Q: The target is a heavy metal transport/detoxification protein from Myxococcota, possibly just one domain of it.

Target sequence: MCTTNERREITLDVQGMTCAICAQRVSGALRAVDGVLEVQVQVREGRATVSHSGASTDALIHALERVGYTAAQAA

Starting nanobody sequence: QVQLQESGGGLVQAGGSLRLSCAVSGSTSSVLLTGWYRQAPGKQREFVASILSDGLIFYRDSVKGRFTISRDNAKNTVYLQMNSLKPEDTAVYYCNADSASPYDPFDITFYWGQGTQVTVSS

Structure prediction before any mutation:
Amino acid sequence: MCTTNERREITLDVQGMTCAICAQRVSGALRAVDGVLEVQVQVREGRATVSHSGASTDALIHALERVGYTAAQAA
Amino acid sequence: QVQLQESGGGLVQAGGSLRLSCAVSGSTSSVLLTGWYRQAPGKQREFVASILSDGLIFYRDSVKGRFTISRDNAKNTVYLQMNSLKPEDTAVYYCNADSASPYDPFDITFYWGQGTQVTVSS
């Protein structure tokens, strides 16, 4: 088992994704956060799934707020 | 289908500048985002910059203020102007594009170029 550079996954509930370009804005903002590897956005579910190595949840939420989207870690 | 062709890489001294180009062809009207990633030997590929179809731009924090992404819609070409280059910017730079499906605009396909080498000597 590798104990360094572990890849992790977090799912965010994202409010305000109401248009076709919303997915790309959310994806772009999340990808710019240090440590983010991949982003999948499910616009109809209001969710974003982030694969990362060392990215903080707070940094992800802040990045989305800077582009106009409120987010929280999904339960 | 979308095709991406990078150019403009090379060897440059620290403090120097390079401009990378990514020519985008094929189904270009479906492209929602074009951007740049880089990968140095032994490291994971990392985000550098992106420009969305509506003009919104993102940068990795470590390149902000030094790199500029831009787009020429007439040529379907995206540029990365890299200034104040440092040896740590040495990597293969990849152009990527996110393209919407003609059948579902929320179904996104990711395309990648072949990469262009940037080497910054000290």

A: Nothing here is measured: all structures and effects on binding are a model's predictions.

Q: With residues numbered sequentially along each chain, not by an antibody scheme, what does L32->I do in the binder's CDR1?

A: It is predicted to be deleterious. Leucine rests against target Q24, whereas the isoleucine candidate has no reliable binding arrangement. Branching next to the backbone may be awkward here. The starting design remains the running best.

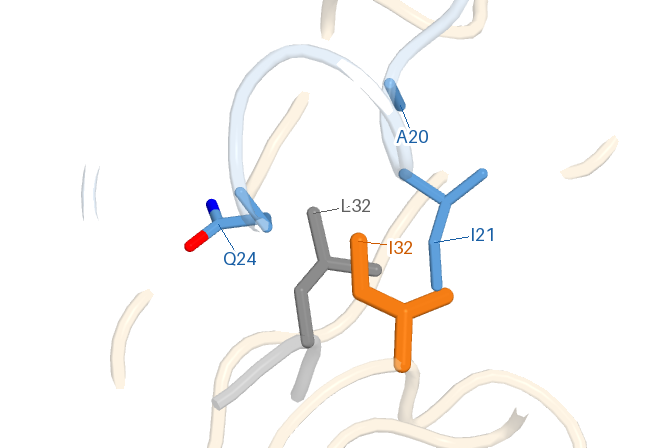
Binder L32->I near target A20, I21 and Q24, with the old side chain gray, the new one orange and target residues blue. Dashes in these pictures mark polar contacts in a single prediction; the text follows the consensus of the predictions, so the two can differ.

Q: What about F58->Y in CDR2?

A: It is predicted to be neutral and is not kept. Both rings cover target G28, A29 and V67. Tyrosine also touches target R25 and hydrogen-bonds to its backbone, with no evident net gain.

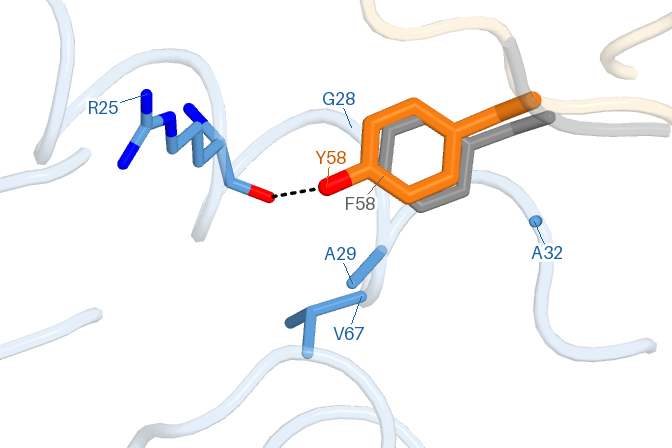
Binder F58->Y with target R25, G28, A29, A32 and V67.

Q: And L33->F in CDR1?

A: The score is about level, so leucine stays. Either side chain only grazes target Q24, G28 and R31, and the larger ring adds no real contact.

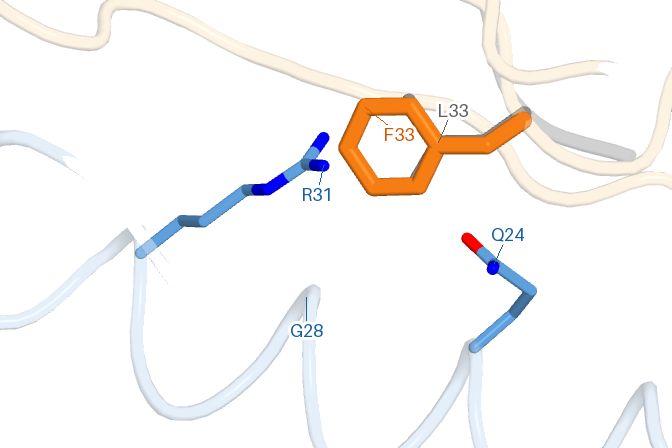
Binder L33->F beside target Q24, G28 and R31.

Q: How does L52->H in CDR2 fare?

A: This candidate is inferior by the score and is dropped. Leucine lies against target Q24 and R25, whose side chains offer hydrocarbon stretches below their polar tips. With histidine the model cannot place the binder confidently, perhaps because a polar ring suits that surface poorly.

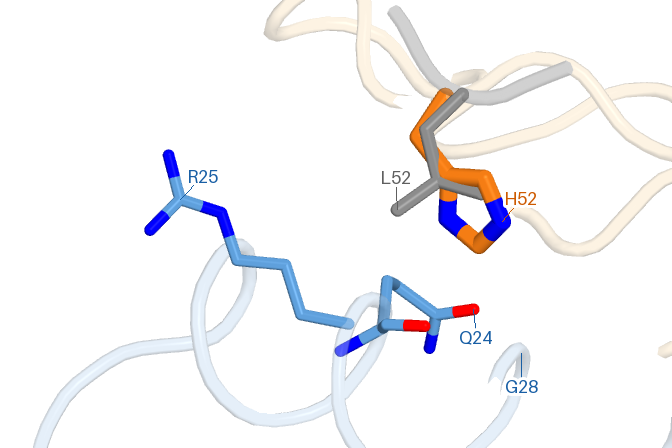
Binder L52->H with target Q24, R25 and G28.

Q: What happens with L52->R + F106->V?

A: The pair is predicted to be deleterious and is discarded. No dependable complex emerges. Arginine would bring positive charge near target R25, while valine removes the CDR3 ring that covers target C19, A20, V43 and R44. Either could be responsible.

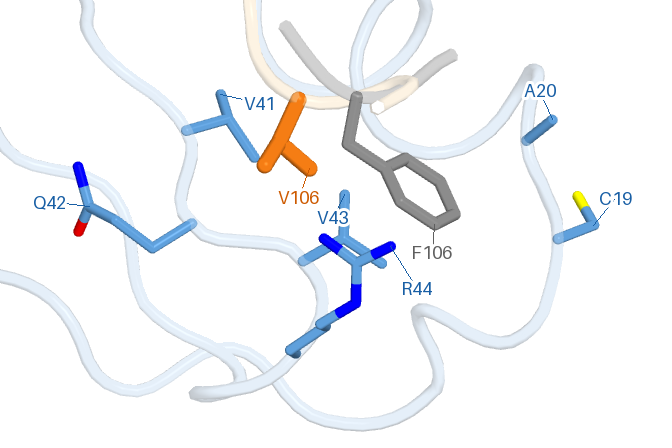
Binder F106->V, overlaid on the earlier design's pose, with target C19, A20, V41, Q42, V43 and R44.

Q: What does L32->G do?

A: It is far superior by the score and becomes the running best. Glycine hardly reaches target Q24, but other binder residues engage: D98 makes a backbone hydrogen bond with Q24, I108 packs against it, and N96 hydrogen-bonds to target R31. Removing bulk plausibly lets the loops settle around the target helix, which would also explain why isoleucine offers no help.

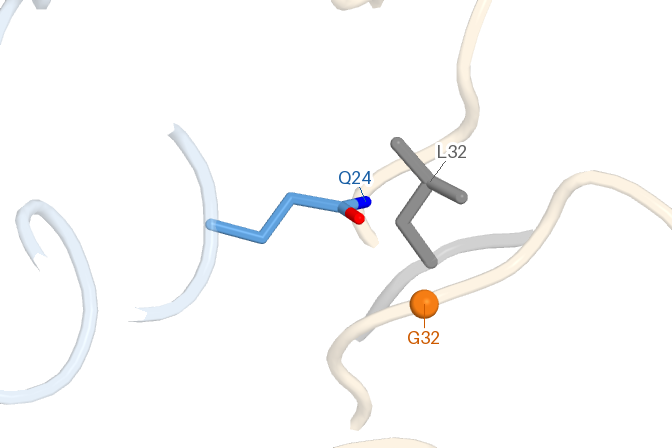
Binder L32->G next to target Q24.

Q: On that background, what about F106->Y alone?

A: The predicted effect is neutral, and the running best stands. Tyrosine covers the same target residues, C19, A20, V43 and R44, so the hydroxyl appears tolerated without adding anything.

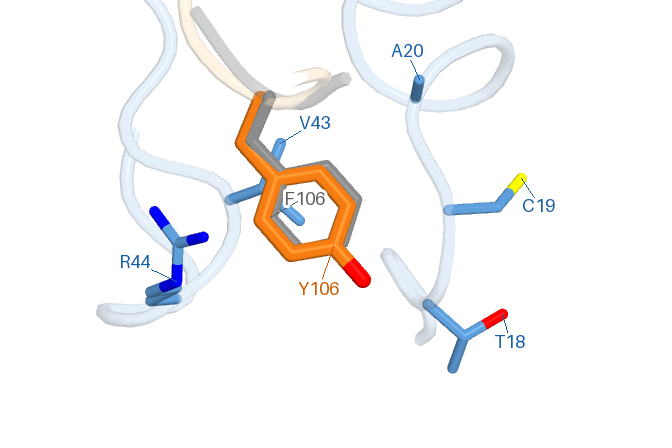
Binder F106->Y with target T18, C19, A20, V43 and R44.

Q: How does F58->Y fare alongside the binder's G32?

A: Here it is predicted to be deleterious, so phenylalanine stays. In the running best, that ring spans target G28, A29, A32 and V67. Tyrosine again bonds to the backbone of target R25, but gives up A32 and V67. The bond seemingly cannot repay the lost hydrophobic contact, a cost it did not face in the starting design.

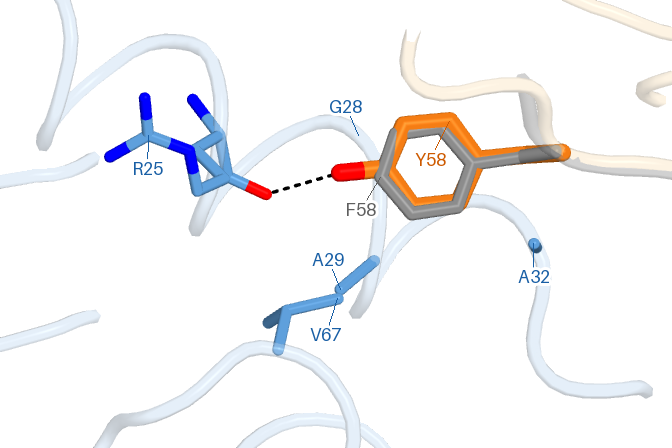
Binder F58->Y among target R25, G28, A29, A32 and V67.

Q: And L33->F on this same background?

A: It is far inferior by the score and is rejected. The ring now presses on target G28 and R31, which leucine only brushes. Meanwhile binder Y37 loses its hydrogen bond to R31, binder L52 leaves target I21, and binder D98 loses its backbone bond with target Q24. Bulk that was harmless before may wedge this closer interface apart.

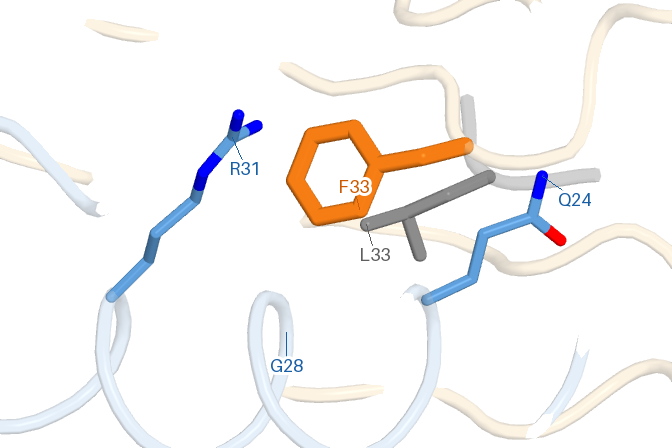
Binder L33->F with target Q24, G28 and R31.

Q: What comes of D54->L + N96->M?

A: Together they are predicted to be strongly deleterious, and neither is kept. Binder D54 in CDR2 forms a salt bridge with target R25, and N96 in CDR3 hydrogen-bonds to target R31. The hydrophobic replacements cannot reproduce these interactions, and the binder's placement becomes uncertain. The two contributions cannot be separated here.

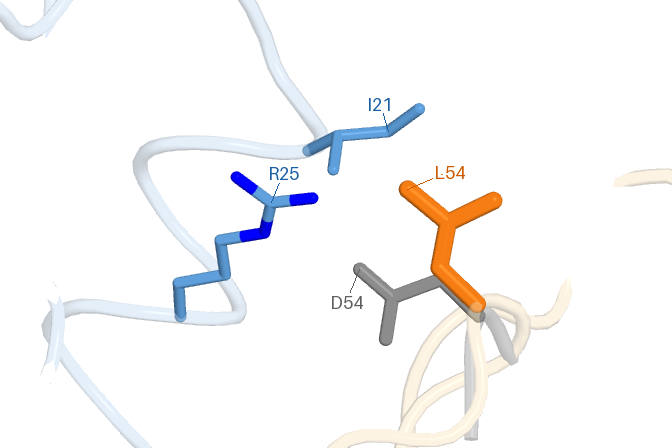
Binder D54->L near target I21 and R25.

Q: What about L52->V + Y59->H, both in CDR2?

A: The combination is predicted to be neutral and is not carried forward. Valine holds target I21 and R25 but no longer reaches Q24, and neither residue at binder position 59 touches the target consistently. Binder I108 also leaves target Q24, and binder Q44 leaves target L37. A smaller aliphatic residue seems acceptable at 52, at least in this pairing.

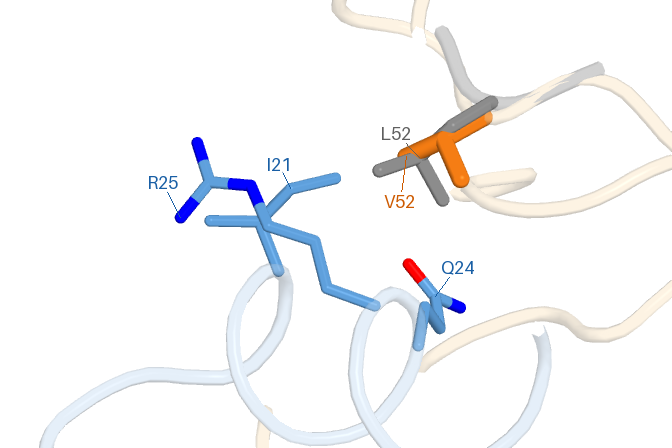
Binder L52->V with target I21, Q24 and R25.

Q: What does S30->K do in CDR1?

A: The score hardly moves, so serine remains. Both residues merely skim target Q24. Binder D98 trades its backbone bond with Q24 for another hydrogen bond to it, and loses its salt bridge to target R31. Binder F110 gains contact with R31, while binder Q44 leaves target L37. These shifts may roughly cancel.

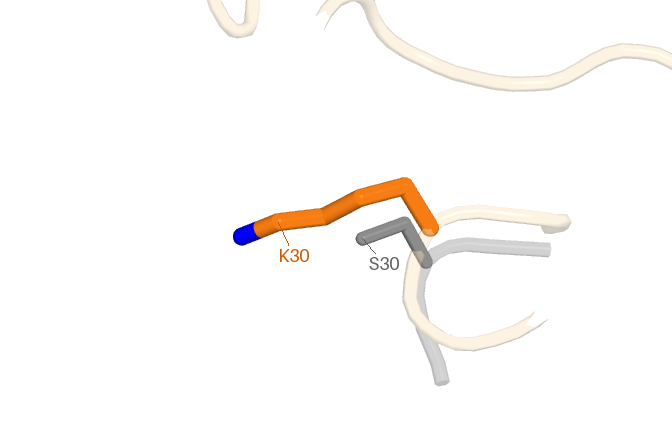
Binder S30->K, with no target residue close enough to be drawn.

Q: And L52->F + A100->T?

A: This candidate is inferior by the score and is set aside. Phenylalanine keeps only target R25, losing I21 and Q24, and binder L56 slips off R25. In CDR3, alanine just grazes target Q24, whereas threonine meets A20, and binder F110 picks up target R31. A poor fit of the ring is plausible, but either mutation could be at fault.

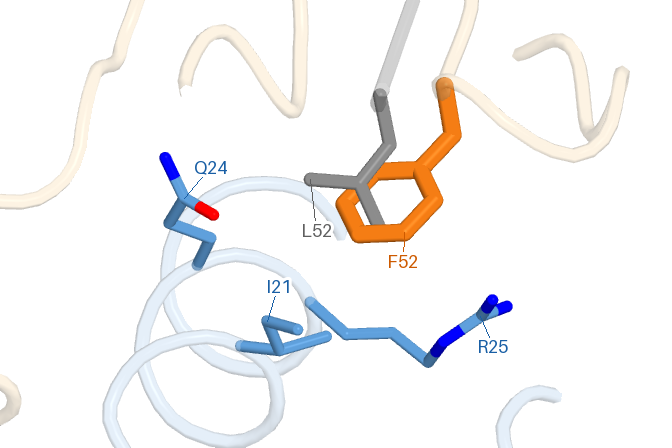
Binder L52->F beside target I21, Q24 and R25.

Q: What happens with D98->L + F106->Y in CDR3?

A: The pair is predicted to be beneficial and becomes the running best. Leucine still packs against target Q24 but gives up aspartate's backbone bond there and its salt bridge to target R31. The backbones of binder S30, G32 and L33 now all hydrogen-bond to Q24, while Y106 retains phenylalanine's contacts. Since F106->Y alone is neutral on the same background, D98->L is the likelier driver, perhaps by leaving the Q24 amide free for CDR1.

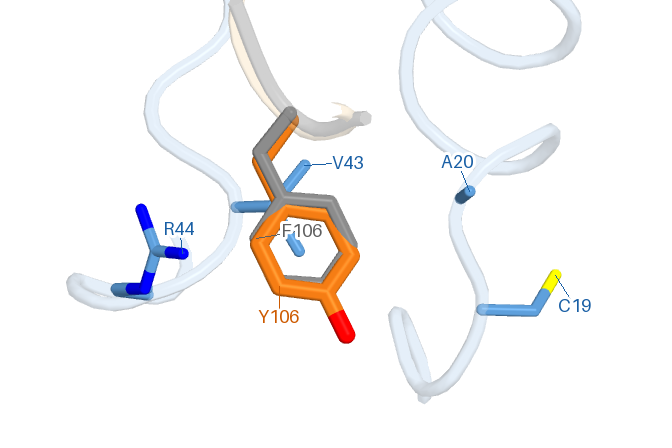
Binder F106->Y with target C19, A20, V43 and R44.

Q: From there, what does A100->L do?

A: It is predicted to be deleterious, so alanine stays. Where alanine lightly touches target Q24, leucine reaches target A20, but binder S30 loses its backbone bond to Q24. The added bulk may disturb that network. Threonine here also meets A20 in an inferior candidate, though with a second mutation present.

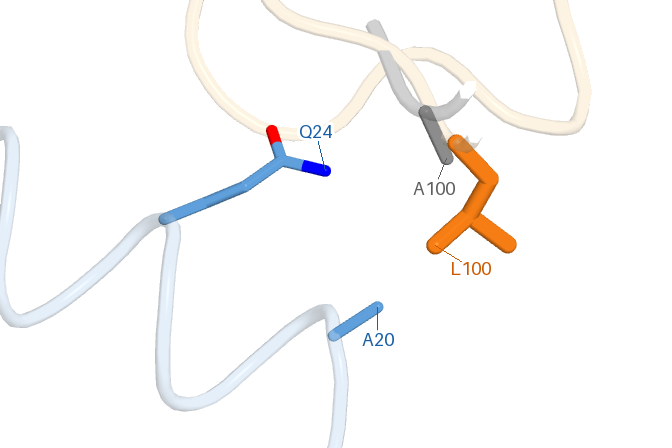
Binder A100->L near target A20 and Q24.

Q: How does N96->S fare?

A: It is superior by the score and takes over as the running best. Asparagine's hydrogen bond to target R31 disappears, as does that of binder Y37, and serine makes no lasting target contact. The contacts do not explain the improvement.

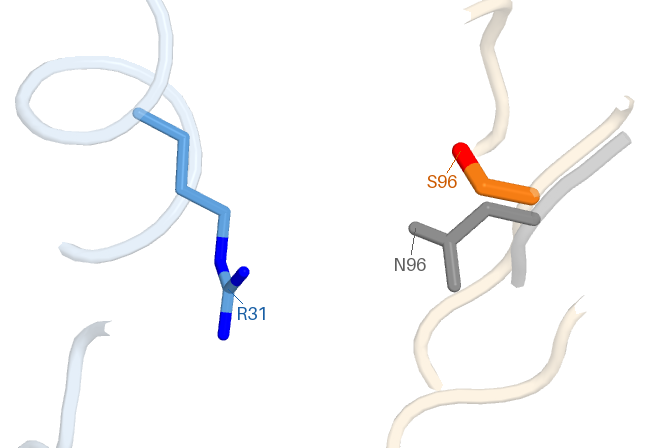
Binder N96->S with target R31.

Q: What about S53->V in the binder's CDR2?

A: It is predicted to be neutral and is not adopted. Valine turns serine's glancing touch on target I21 into hydrophobic packing, which apparently adds little where binder L52 already covers that residue.

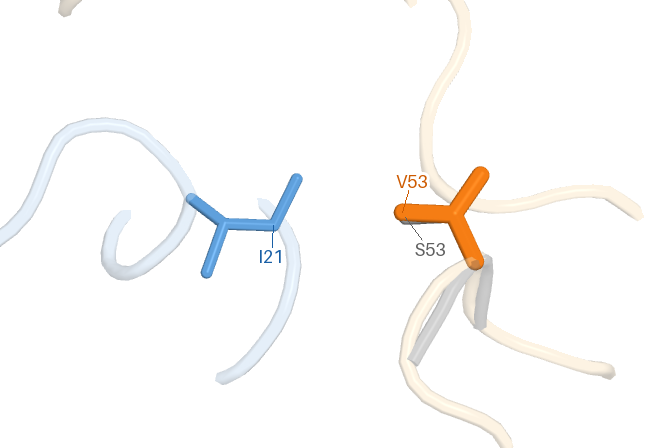
Binder S53->V next to target I21.

Q: Which design is best overall?

A: The one carrying L32->G + N96->S + D98->L + F106->Y. It is far superior to the start by the score, and its interface is predicted with confidence.

Final sequence: QVQLQESGGGLVQAGGSLRLSCAVSGSTSSVGLTGWYRQAPGKQREFVASILSDGLIFYRDSVKGRFTISRDNAKNTVYLQMNSLKPEDTAVYYCSALSASPYDPYDITFYWGQGTQVTVSS

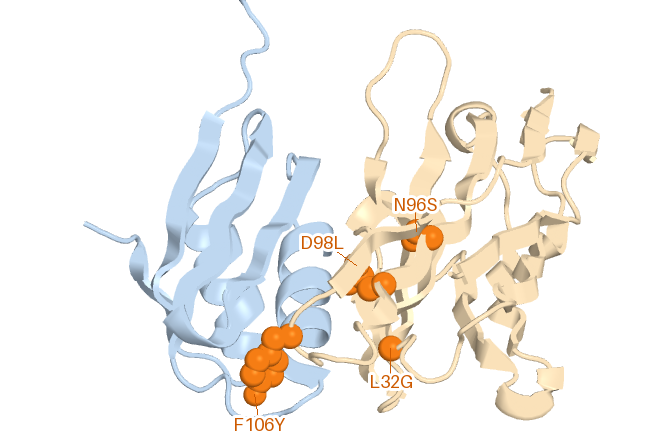
The whole final complex, with the target pale blue, the binder pale orange and side chains that differ from the start as orange spheres.

Q: What does this target want from a binder?

A: The predictions favor a close fit around target Q24. The binder's backbone at 30, 32 and 33 hydrogen-bonds to it, while L52, L98 and I108 pack against it. That arrangement goes with glycine at binder position 32, leucine at 33 and 98, and a small residue at 100.

They also favor hydrophobic cover along the same helix. An aliphatic residue at binder 52 meets target I21 and R25, and phenylalanine at 58 spans target G28, A29, A32 and V67. Binder F47, L56 and F110 add contacts with target A32, V67 and R31, respectively. Either phenylalanine or tyrosine at binder 106 covers target A20, V43 and R44.

Complementary charges persist from start to finish, although none is tested alone: binder D54 with target R25, binder D104 with target R44, and binder R60 with target D34. Polar bonds to target R31 appear dispensable, and serine is preferred over asparagine at binder 96.

In the binder, the predictions argue against isoleucine at 32, histidine and possibly other rings or arginine at 52, leucine at 100 and, once G32 is present, phenylalanine at 33 or tyrosine at 58. An added contact can cost more than it brings when it displaces others.